The target was a bacterial 8-oxo-dGTP diphosphatase.

Target sequence: MKSIEVVAAVIRLGEKYLCVQRRQTKFSYTSFRYEFPGGKVEEGESLQEALQREIMEEMDYAIEVGEKLLTVHHTYPDFEITMHAFLCHPVGQRYVLKEHIAAQWLSTREMAILDWAEADKPIIRKISEQ

Starting nanobody (VHH), numbered sequentially along the chain: EVQLVESGGGLVQPGGSLTLSCAASGSISSILGSAWYRQAPGKKRELVAGITDDGSTGYADSVKGRFTISRDNAKNSVYLQMNSLRAEDTAVYYCAVTFDDPYLETHWGQGTLVTVSS

Modelled complex:
């Protein structure tokens, strides 16, 4: 079973969070699912460095990485992930979607209408309890 | 156990209207949100409209002004009023309901076919 380490940015502005939709992937359980933006940690990076890099690469969006919210361990059919989720705040004024097909600023209540990747659901539960 | 039953689909001419219904039954916990999705042949399933437990609504750009989502909590039902239908609205429409549980479980209906054709 392949295992990957990823980071996720829970980007908050007011009472809303940036939620993004993946494009088609080779796996049905991730294809077109909503997620918090992020990506793989590369060799030699801190988690915070990986997160700022991934968000800049994917969205041209400057963020301030704040506190760690939780670490999610999730086993998908074809791989396992360890995902470190951080509360983040925008520093930049706007983003551009380079890799994702949609983005929305949603309250935790509004998130309930989206089709989320399974690994991201514990993050939603965590921020909903605040 | 929760069951979702969709109804109201069918064949309609362009410019026509249909109302889709989704009734939830069984062991119903608190509903956080409800949505209608659609999937045309060979395309991805897409969100059409959603409604939260506090009544807030959202719509895909392609349907704004033409479709209205609503709910009737007494009947555990969600509705999609579809007006000014176009050929590109042809799809199987699915009801989805997300519950307030530790896993944020989402249940899906079986789908109802809407065909817009002259």
């Amino acid at each position: 079973m392949k295992s990957i380490e990823v980071v996720a940015a829970v980007i908050r502005l007011g009472e809303k969070y940036l939620c993004v939709q993946r494009r088609q992937t080779k796996f049905s359980y991730t294809s077109f699912r909503y997620e918090f933006p992020g990506g793989k940690v590369e060799e030699g990076e801190s988690l915070q460095e990986a997160l700022q890099r991934e968000i800049m690469e994917e969205m041209d969006y400057a963020i301030e990485v704040g506190e760690k919210l939780l670490t999610v361990h999730h086993t998908y059919p074809d791989f396992e992930i360890t995902m470190h989720a951080f509360l983040c705040h925008p520093v930049g004024q706007r983003y551009v979607l380079k890799e994702h097909i949609a983005a929305q600023w949603l309250s935790t209540r509004e998130m309930a209408i989206l089709d989320w990747a399974e690994a991201d659901k514990p993050i939603i539960r965590k921020i909903s309890e605040q | 156990e929760v069951q979702l039953v969709e109804s109201g689909g069918g064949l309609v001419q362009p410019g026509g209207s249909l109302t889709l219904s989704c009734a939830a039954s069984g062991s119903i916990s608190s509903i956080l949100g409800s949505a209608w999705y659609r999937q045309a042949p060979g395309k991805k399933r897409e969100l059409v409209a959603g409604i939260t437990d506090d009544g807030s609504t959202g719509y895909a750009d392609s349907v704004k002004g033409r479709f209205t989502i609503s709910r009737d909590n007494a009947k555990n039902s969600v509705y999609l009023q579809m007006n000014s239908l176009r050929a590109e609205d042809t799809a199987v429409y699915y009801c989805a309901v997300t519950f307030d549980d530790p896993y944020l479980e989402t249940h899906w209906g079986q789908g109802t076919l809407v065909t817009v054709s002259s």

All structures and outcomes were computed rather than measured, so each statement about binding is a prediction from a modelled interface.

## Trial 1: p.Tyr103Thr

Once p.Tyr103Thr was introduced into CDR3 of the starting design, the predicted interaction with the target weakened. The tyrosine had only grazed target Lys121, yet the threonine variant could not be placed reliably. So slight a contact did not explain the loss. The starting design remained the current lead.

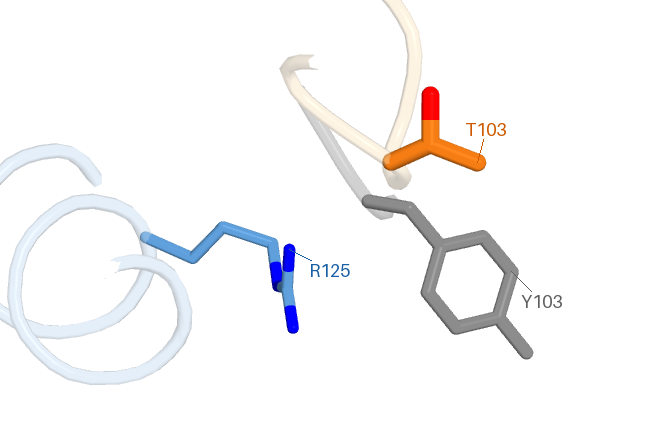
The p.Tyr103Thr change beside target Arg125, with the old side chain in gray, the new one in orange and the target in blue. Each close-up shows one of several predicted models, with close polar atoms joined by dashes; a bond that most other predictions lack is treated as absent in the text.

## Trial 2: p.Gly33Ala

Judged against the current lead, the p.Gly33Ala variant had a firmer predicted hold on the target. In CDR1, glycine had scarcely reached target Ala112 and Ile113, whereas alanine rested against both, and binder Leu47 and Thr52 also gained contact with Ile113. The added methyl group probably filled a small hydrophobic gap. The change was carried forward.

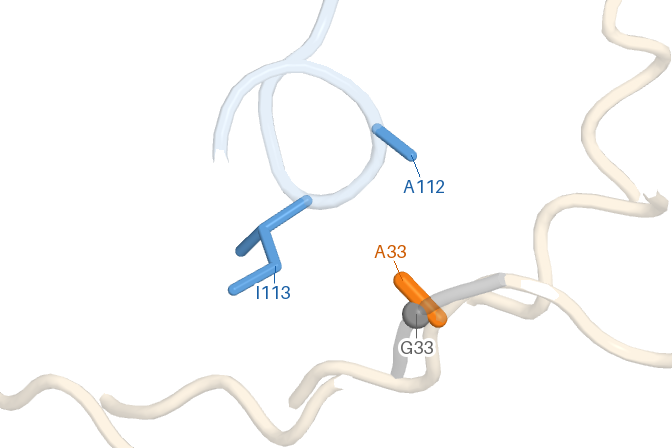
The p.Gly33Ala change with target Ala112 and Ile113.

## Trial 3: p.Tyr103Phe/p.Leu104Ile

The effect of p.Tyr103Phe/p.Leu104Ile in CDR3 was to lower predicted affinity sharply. Binder Tyr103 had brushed target Lys121, while Leu104 had lain against target Lys121 and Ile124 and formed a backbone hydrogen bond to the lysine. The variant had no dependable binding mode. Isoleucine's branching near the backbone may have fitted poorly, but the two changes could not be separated.

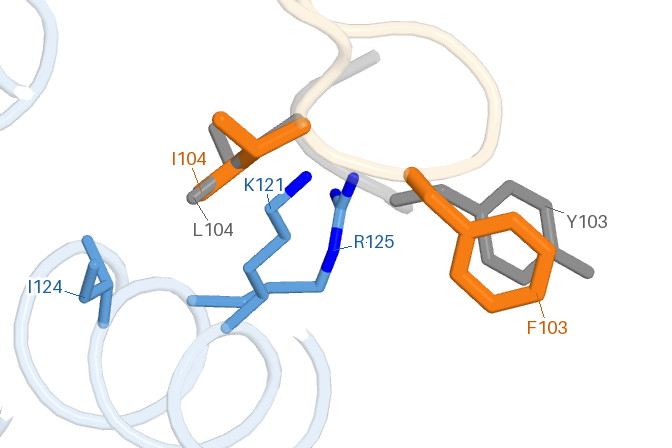
The p.Tyr103Phe/p.Leu104Ile changes with target Lys121, Ile124 and Arg125.

## Trial 4: p.Asp53Thr

With p.Asp53Thr in CDR2, the modelled interaction weakened greatly. The aspartate had formed a salt bridge with target Arg109, which neutral threonine could not reproduce. No reliable complex emerged, plausibly because this charge pair had helped to position the loop.

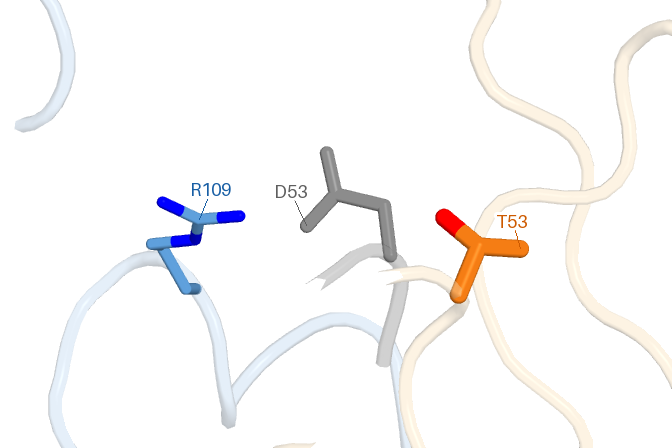
The p.Asp53Thr change with target Arg109.

## Trial 5: p.Asp53Asn

Compared with the current lead, the p.Asp53Asn variant was predicted to hold the target far more loosely. Asparagine preserved aspartate's approximate shape but lacked the charge for a salt bridge to target Arg109, and the binder's placement was again uncertain. Together, the two replacements suggested that the negative charge itself mattered.

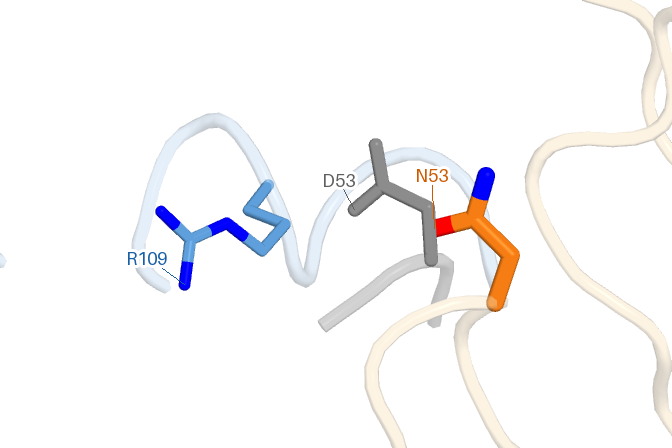
The p.Asp53Asn change with target Arg109.

## Trial 6: p.Phe99Leu

The p.Phe99Leu change in CDR3 raised predicted affinity. Phenylalanine had made no consistent contact with the target, and leucine only skimmed target Arg125, although binder Asp53 now also pressed against target Arg109. The benefit may therefore have been indirect, arising from how the loops settled. This variant became the current lead.

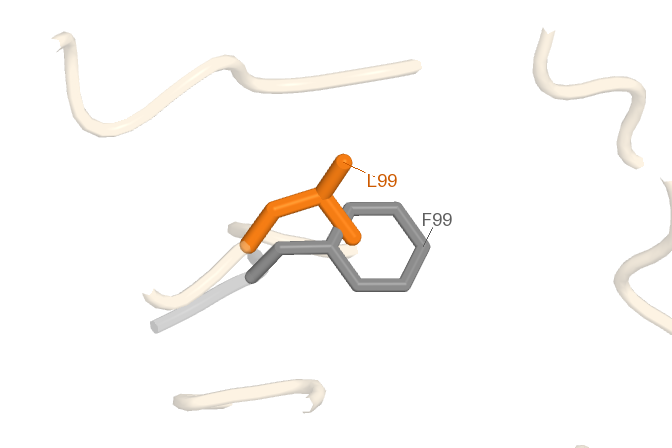
The p.Phe99Leu change, with no target residue near enough to be drawn.

## Trial 7: p.Tyr103Val

After p.Tyr103Val was introduced, the predicted interaction persisted essentially unaltered. Valine kept tyrosine's marginal contact with target Lys121, while binder Leu104 lost its contact with target Arg125. The aromatic ring thus seemed dispensable here. The similarly shaped but polar threonine had fared worse, although in an earlier background. The current lead kept its tyrosine.

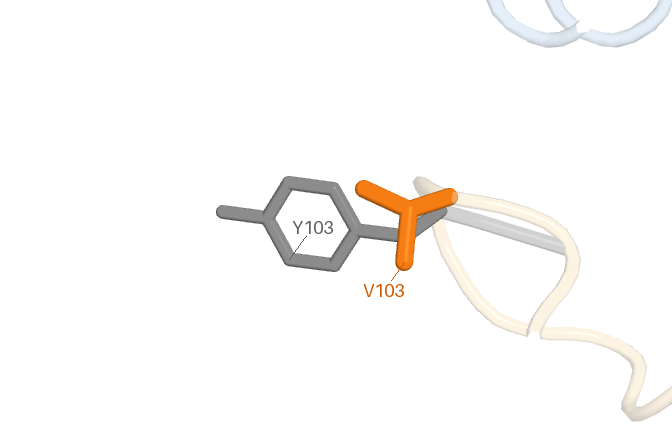
The p.Tyr103Val change, with no target residue within drawing distance.

## Trial 8: p.Ala33Tyr

Relative to the current lead, the p.Ala33Tyr variant had a far looser computed hold. Alanine had fitted against target Ala112 and Ile113, but with tyrosine the binder found no trustworthy position. Since alanine outperformed both glycine and tyrosine, the space probably suited a methyl group and excluded a ring.

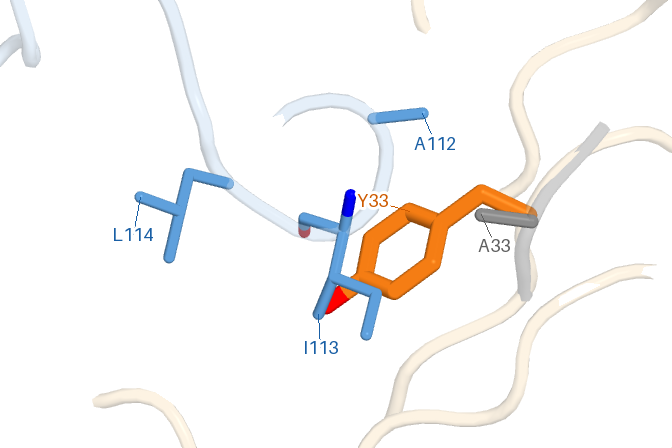
The p.Ala33Tyr variant laid onto the earlier design's pose, with target Ala112, Ile113 and Leu114.

## Trial 9: p.Leu104Tyr

The p.Leu104Tyr change lowered predicted affinity. Tyrosine retained leucine's contacts with target Lys121, Ile124 and Arg125, including the backbone hydrogen bond to Lys121. It also reached target Ala112 and hydrogen-bonded to its backbone, while binder Asp53 lost its close packing with target Arg109. The local contacts did not explain the decline, though accommodating a larger, more polar group may have carried a cost.

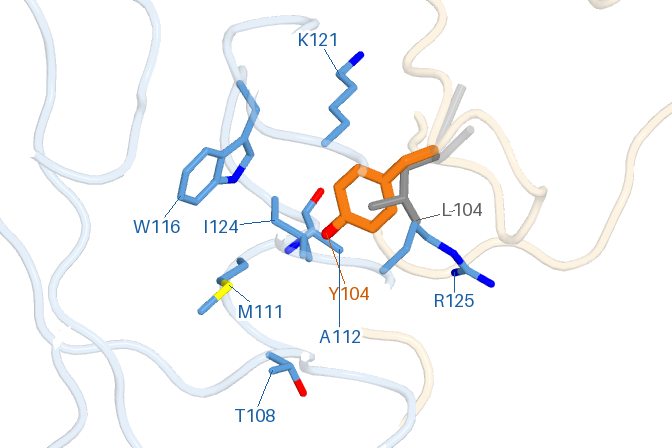
The p.Leu104Tyr change among target residues including Ala112, Lys121, Ile124 and Arg125.

## Trial 10: p.Gly58Leu/p.Asp100Lys

Once p.Gly58Leu/p.Asp100Lys was introduced, the predicted interaction strengthened. In CDR2, where glycine had made no lasting contact, leucine lay across target Leu106, Glu110 and Ile113. In CDR3, lysine gave up aspartate's salt bridge to target Arg125 and found no stable partner.

Elsewhere, binder Thr52, Tyr103 and Leu104 gained contact with target Glu110, Arg125 and Ala112, respectively, while binder Asp53 and Leu104 eased away from target Arg109 and Arg125. New hydrophobic burial plausibly outweighed the lost charge pair, but neither change was tested alone. Both were carried forward.

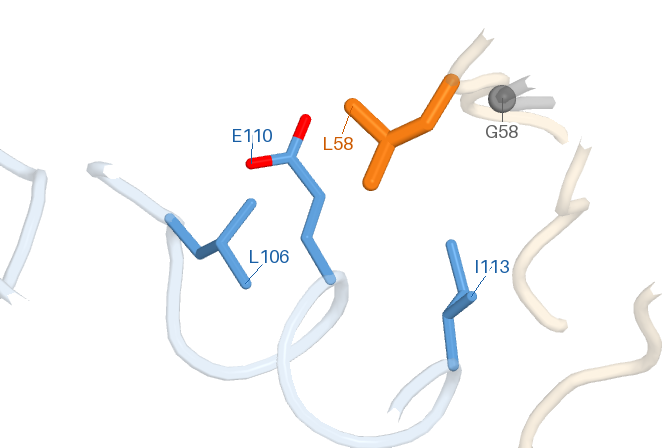
The p.Gly58Leu change with target Leu106, Glu110 and Ile113.

## Trial 11: p.Ile51Leu

Judged against the current lead, the p.Ile51Leu variant's predicted hold was neither appreciably firmer nor looser. Both isomers made only glancing contact with target Ile113, suggesting that this CDR2 side chain contributed little directly to the interface. The change was not retained.

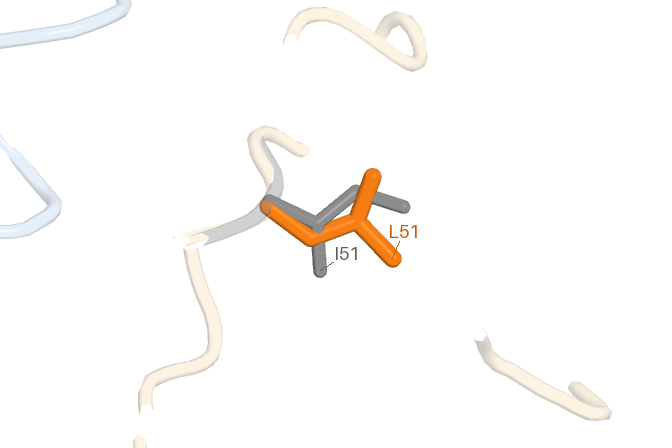
The p.Ile51Leu change, with no target residue close enough to appear.

## Trial 12: p.Thr52Lys/p.Leu104Val

Together, p.Thr52Lys/p.Leu104Val lowered predicted affinity severely. Binder Thr52 had sat against target Arg109, Glu110 and Ile113, and binder Leu104 against target Ala112, Lys121 and Ile124. The variant could not be positioned with confidence. Lysine may have crowded or repelled the arginine, and valine may have been too short, but their shares of the loss remained unresolved.

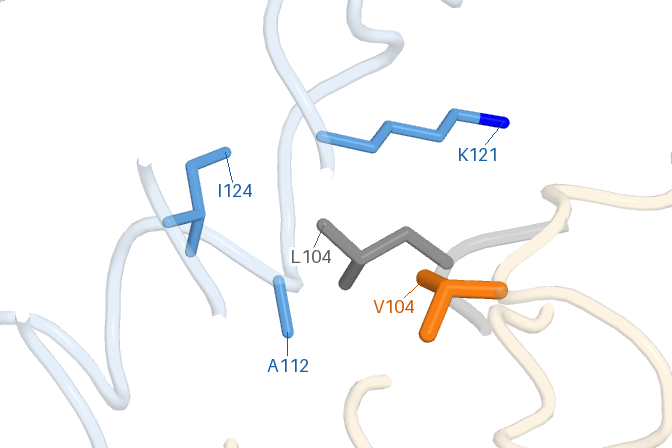
The p.Leu104Val change, with the variant laid onto the earlier design's pose beside target Ala112, Lys121 and Ile124.

## Trial 13: p.Thr52Ser

With p.Thr52Ser in CDR2, the modelled interaction strengthened. Serine stayed against target Arg109 and Ile113 but left target Glu110, which binder Ser56 now met, and binder Asp53 again nestled against Arg109. Binder Asp54 lost its salt bridge to that arginine, and binder Thr98 and Trp108 lost contact with target Ala112 and Asp115, respectively. Removing a methyl group may have let the loop seat better, although this mixed exchange offered no clear explanation. The variant became the current lead.

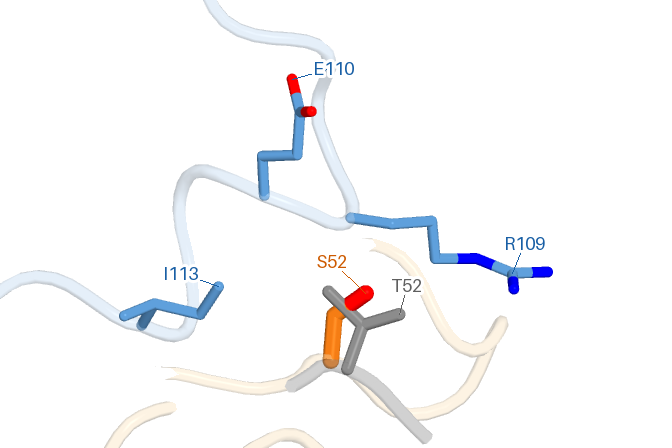
The p.Thr52Ser change with target Arg109, Glu110 and Ile113.

## Trial 14: p.Gly50Val

Set against the current lead, the p.Gly50Val variant had a much looser predicted hold. Valine pressed on target Ile113, which this CDR2 glycine had hardly touched. Binder Leu32 and Ala35 gained contacts and the Asp54 salt bridge returned, but binder Ala33, Lys44 and Leu47 parted from target Ala112, Phe32 and Ile113, respectively. The added bulk apparently displaced a better arrangement.

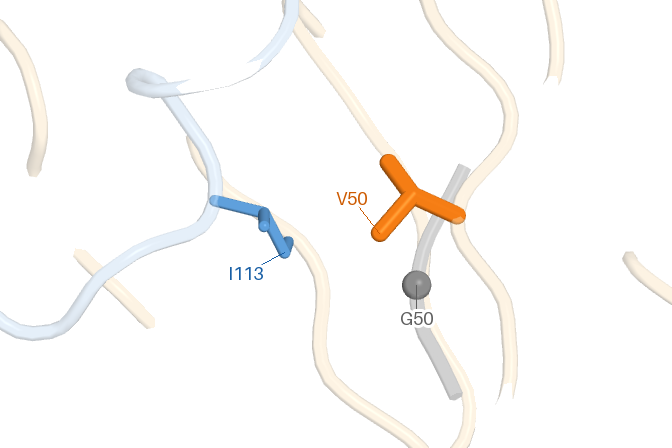
The p.Gly50Val change with target Ile113.

## Trial 15: p.Asp54Trp

The effect of p.Asp54Trp in CDR2 was to lower expected affinity. Tryptophan lay against target Arg109 as aspartate had, and binder Leu32, Thr98 and Tyr103 gained contacts. However, binder Tyr37 lost its hydrogen bond to the backbone of target Ile113, and binder Lys44 and Ser52 separated from target Phe32 and Arg109, respectively. A small acidic group probably suited the arginine's surroundings better than a large neutral one.

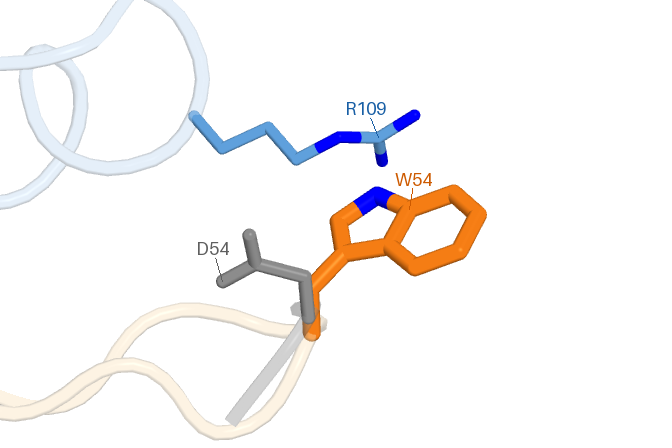
The p.Asp54Trp change with target Arg109.

## Trial 16: p.Ile51Leu/p.Ser52Gly

When p.Ile51Leu/p.Ser52Gly was introduced, the predicted interaction weakened. Binder position 51 still only brushed target Ile113, while glycine reduced serine's contacts with target Arg109 and Ile113 to a faint touch on the latter. Binder Asp53 and Ser56 also lost packing with target Arg109 and Glu110, respectively. Because p.Ile51Leu alone had been about neutral in the preceding lead, losing the serine side chain was the likelier cause.

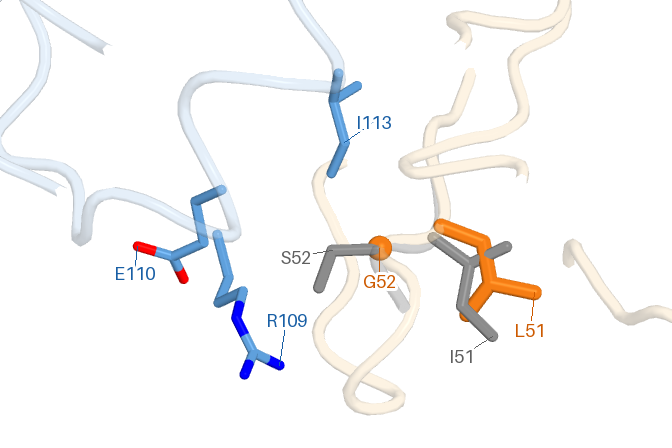
The p.Ile51Leu/p.Ser52Gly changes with target Arg109, Glu110 and Ile113.

## Trial 17: p.Gly50Ile

Compared with the current lead, the p.Gly50Ile variant's modelled hold was far looser. Isoleucine engaged target Ile113 more fully than glycine had, binder Ala35 joined it there, and binder Asp54 regained its salt bridge. Yet binder Leu47 and Ser52 lost contact with Ile113, as did binder Ala33 with target Ala112. As with valine, a branched side chain seemed to occupy space that the target needed.

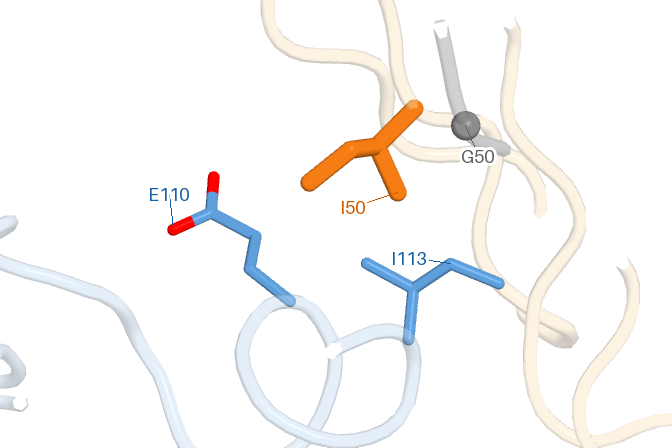
The p.Gly50Ile change with target Glu110 and Ile113.

## Trial 18: p.Leu104Gln

The p.Leu104Gln change lowered predicted affinity steeply. Glutamine preserved the backbone hydrogen bond to target Lys121 but lost leucine's packing against target Ala112, Lys121 and Ile124. Binder Leu32 gained contact with Ala112, while binder Asp53 sat less closely against target Arg109. The polar amide was probably a poor match for a patch formed by nonpolar residues and lysine's aliphatic stem.

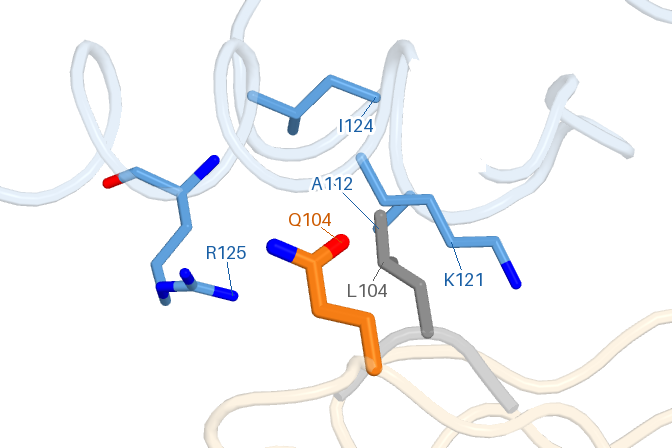
The p.Leu104Gln change with target Ala112, Lys121, Ile124 and Arg125.

## The resulting design and the target's preferences

The best design overall came from trial 13. It carried p.Gly33Ala/p.Thr52Ser/p.Gly58Leu/p.Phe99Leu/p.Asp100Lys, had a confidently modelled interface and was predicted to bind far better than the starting nanobody.

Final sequence: EVQLVESGGGLVQPGGSLTLSCAASGSISSILASAWYRQAPGKKRELVAGISDDGSTLYADSVKGRFTISRDNAKNSVYLQMNSLRAEDTAVYYCAVTLKDPYLETHWGQGTLVTVSS

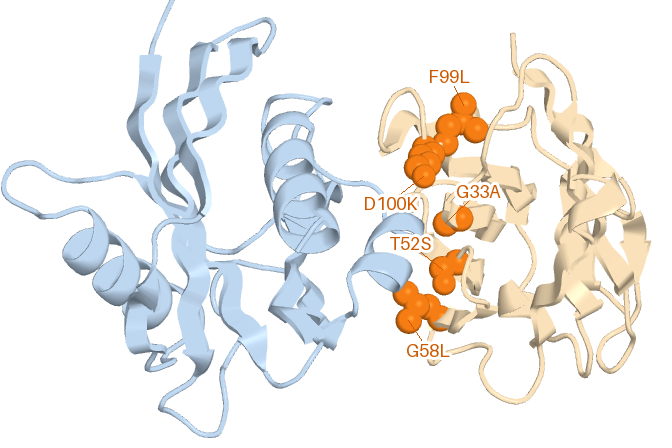
The whole final complex, with the target in pale blue, the binder in pale orange and the side chains that differ from the start as orange spheres.

The predictions favored a close, largely nonpolar fit around target Ala112 and Ile113. On the binder, this meant alanine at 33, glycine at 50 and a small serine at 52, supported by framework Leu47 and the hydrogen bond from Tyr37. Leucine at 58 extended the contact to target Leu106, though its benefit was seen only alongside lysine at 100. Two further preferences stood out: a negative charge at binder position 53 to pair with target Arg109, and leucine at 104 to cover target Ala112, Lys121 and Ile124. Leucine was also preferred to phenylalanine at 99, perhaps indirectly.

The models tolerated leucine at binder position 51 and valine at 103, and did not require the salt bridge to target Arg125. They disfavored large aromatic groups at 33 and 54, branched side chains at 50, neutral replacements at 53 and polar groups at 104, and probably glycine at 52. Added contact was no guarantee of better predicted binding, particularly when it displaced neighbors that already fitted.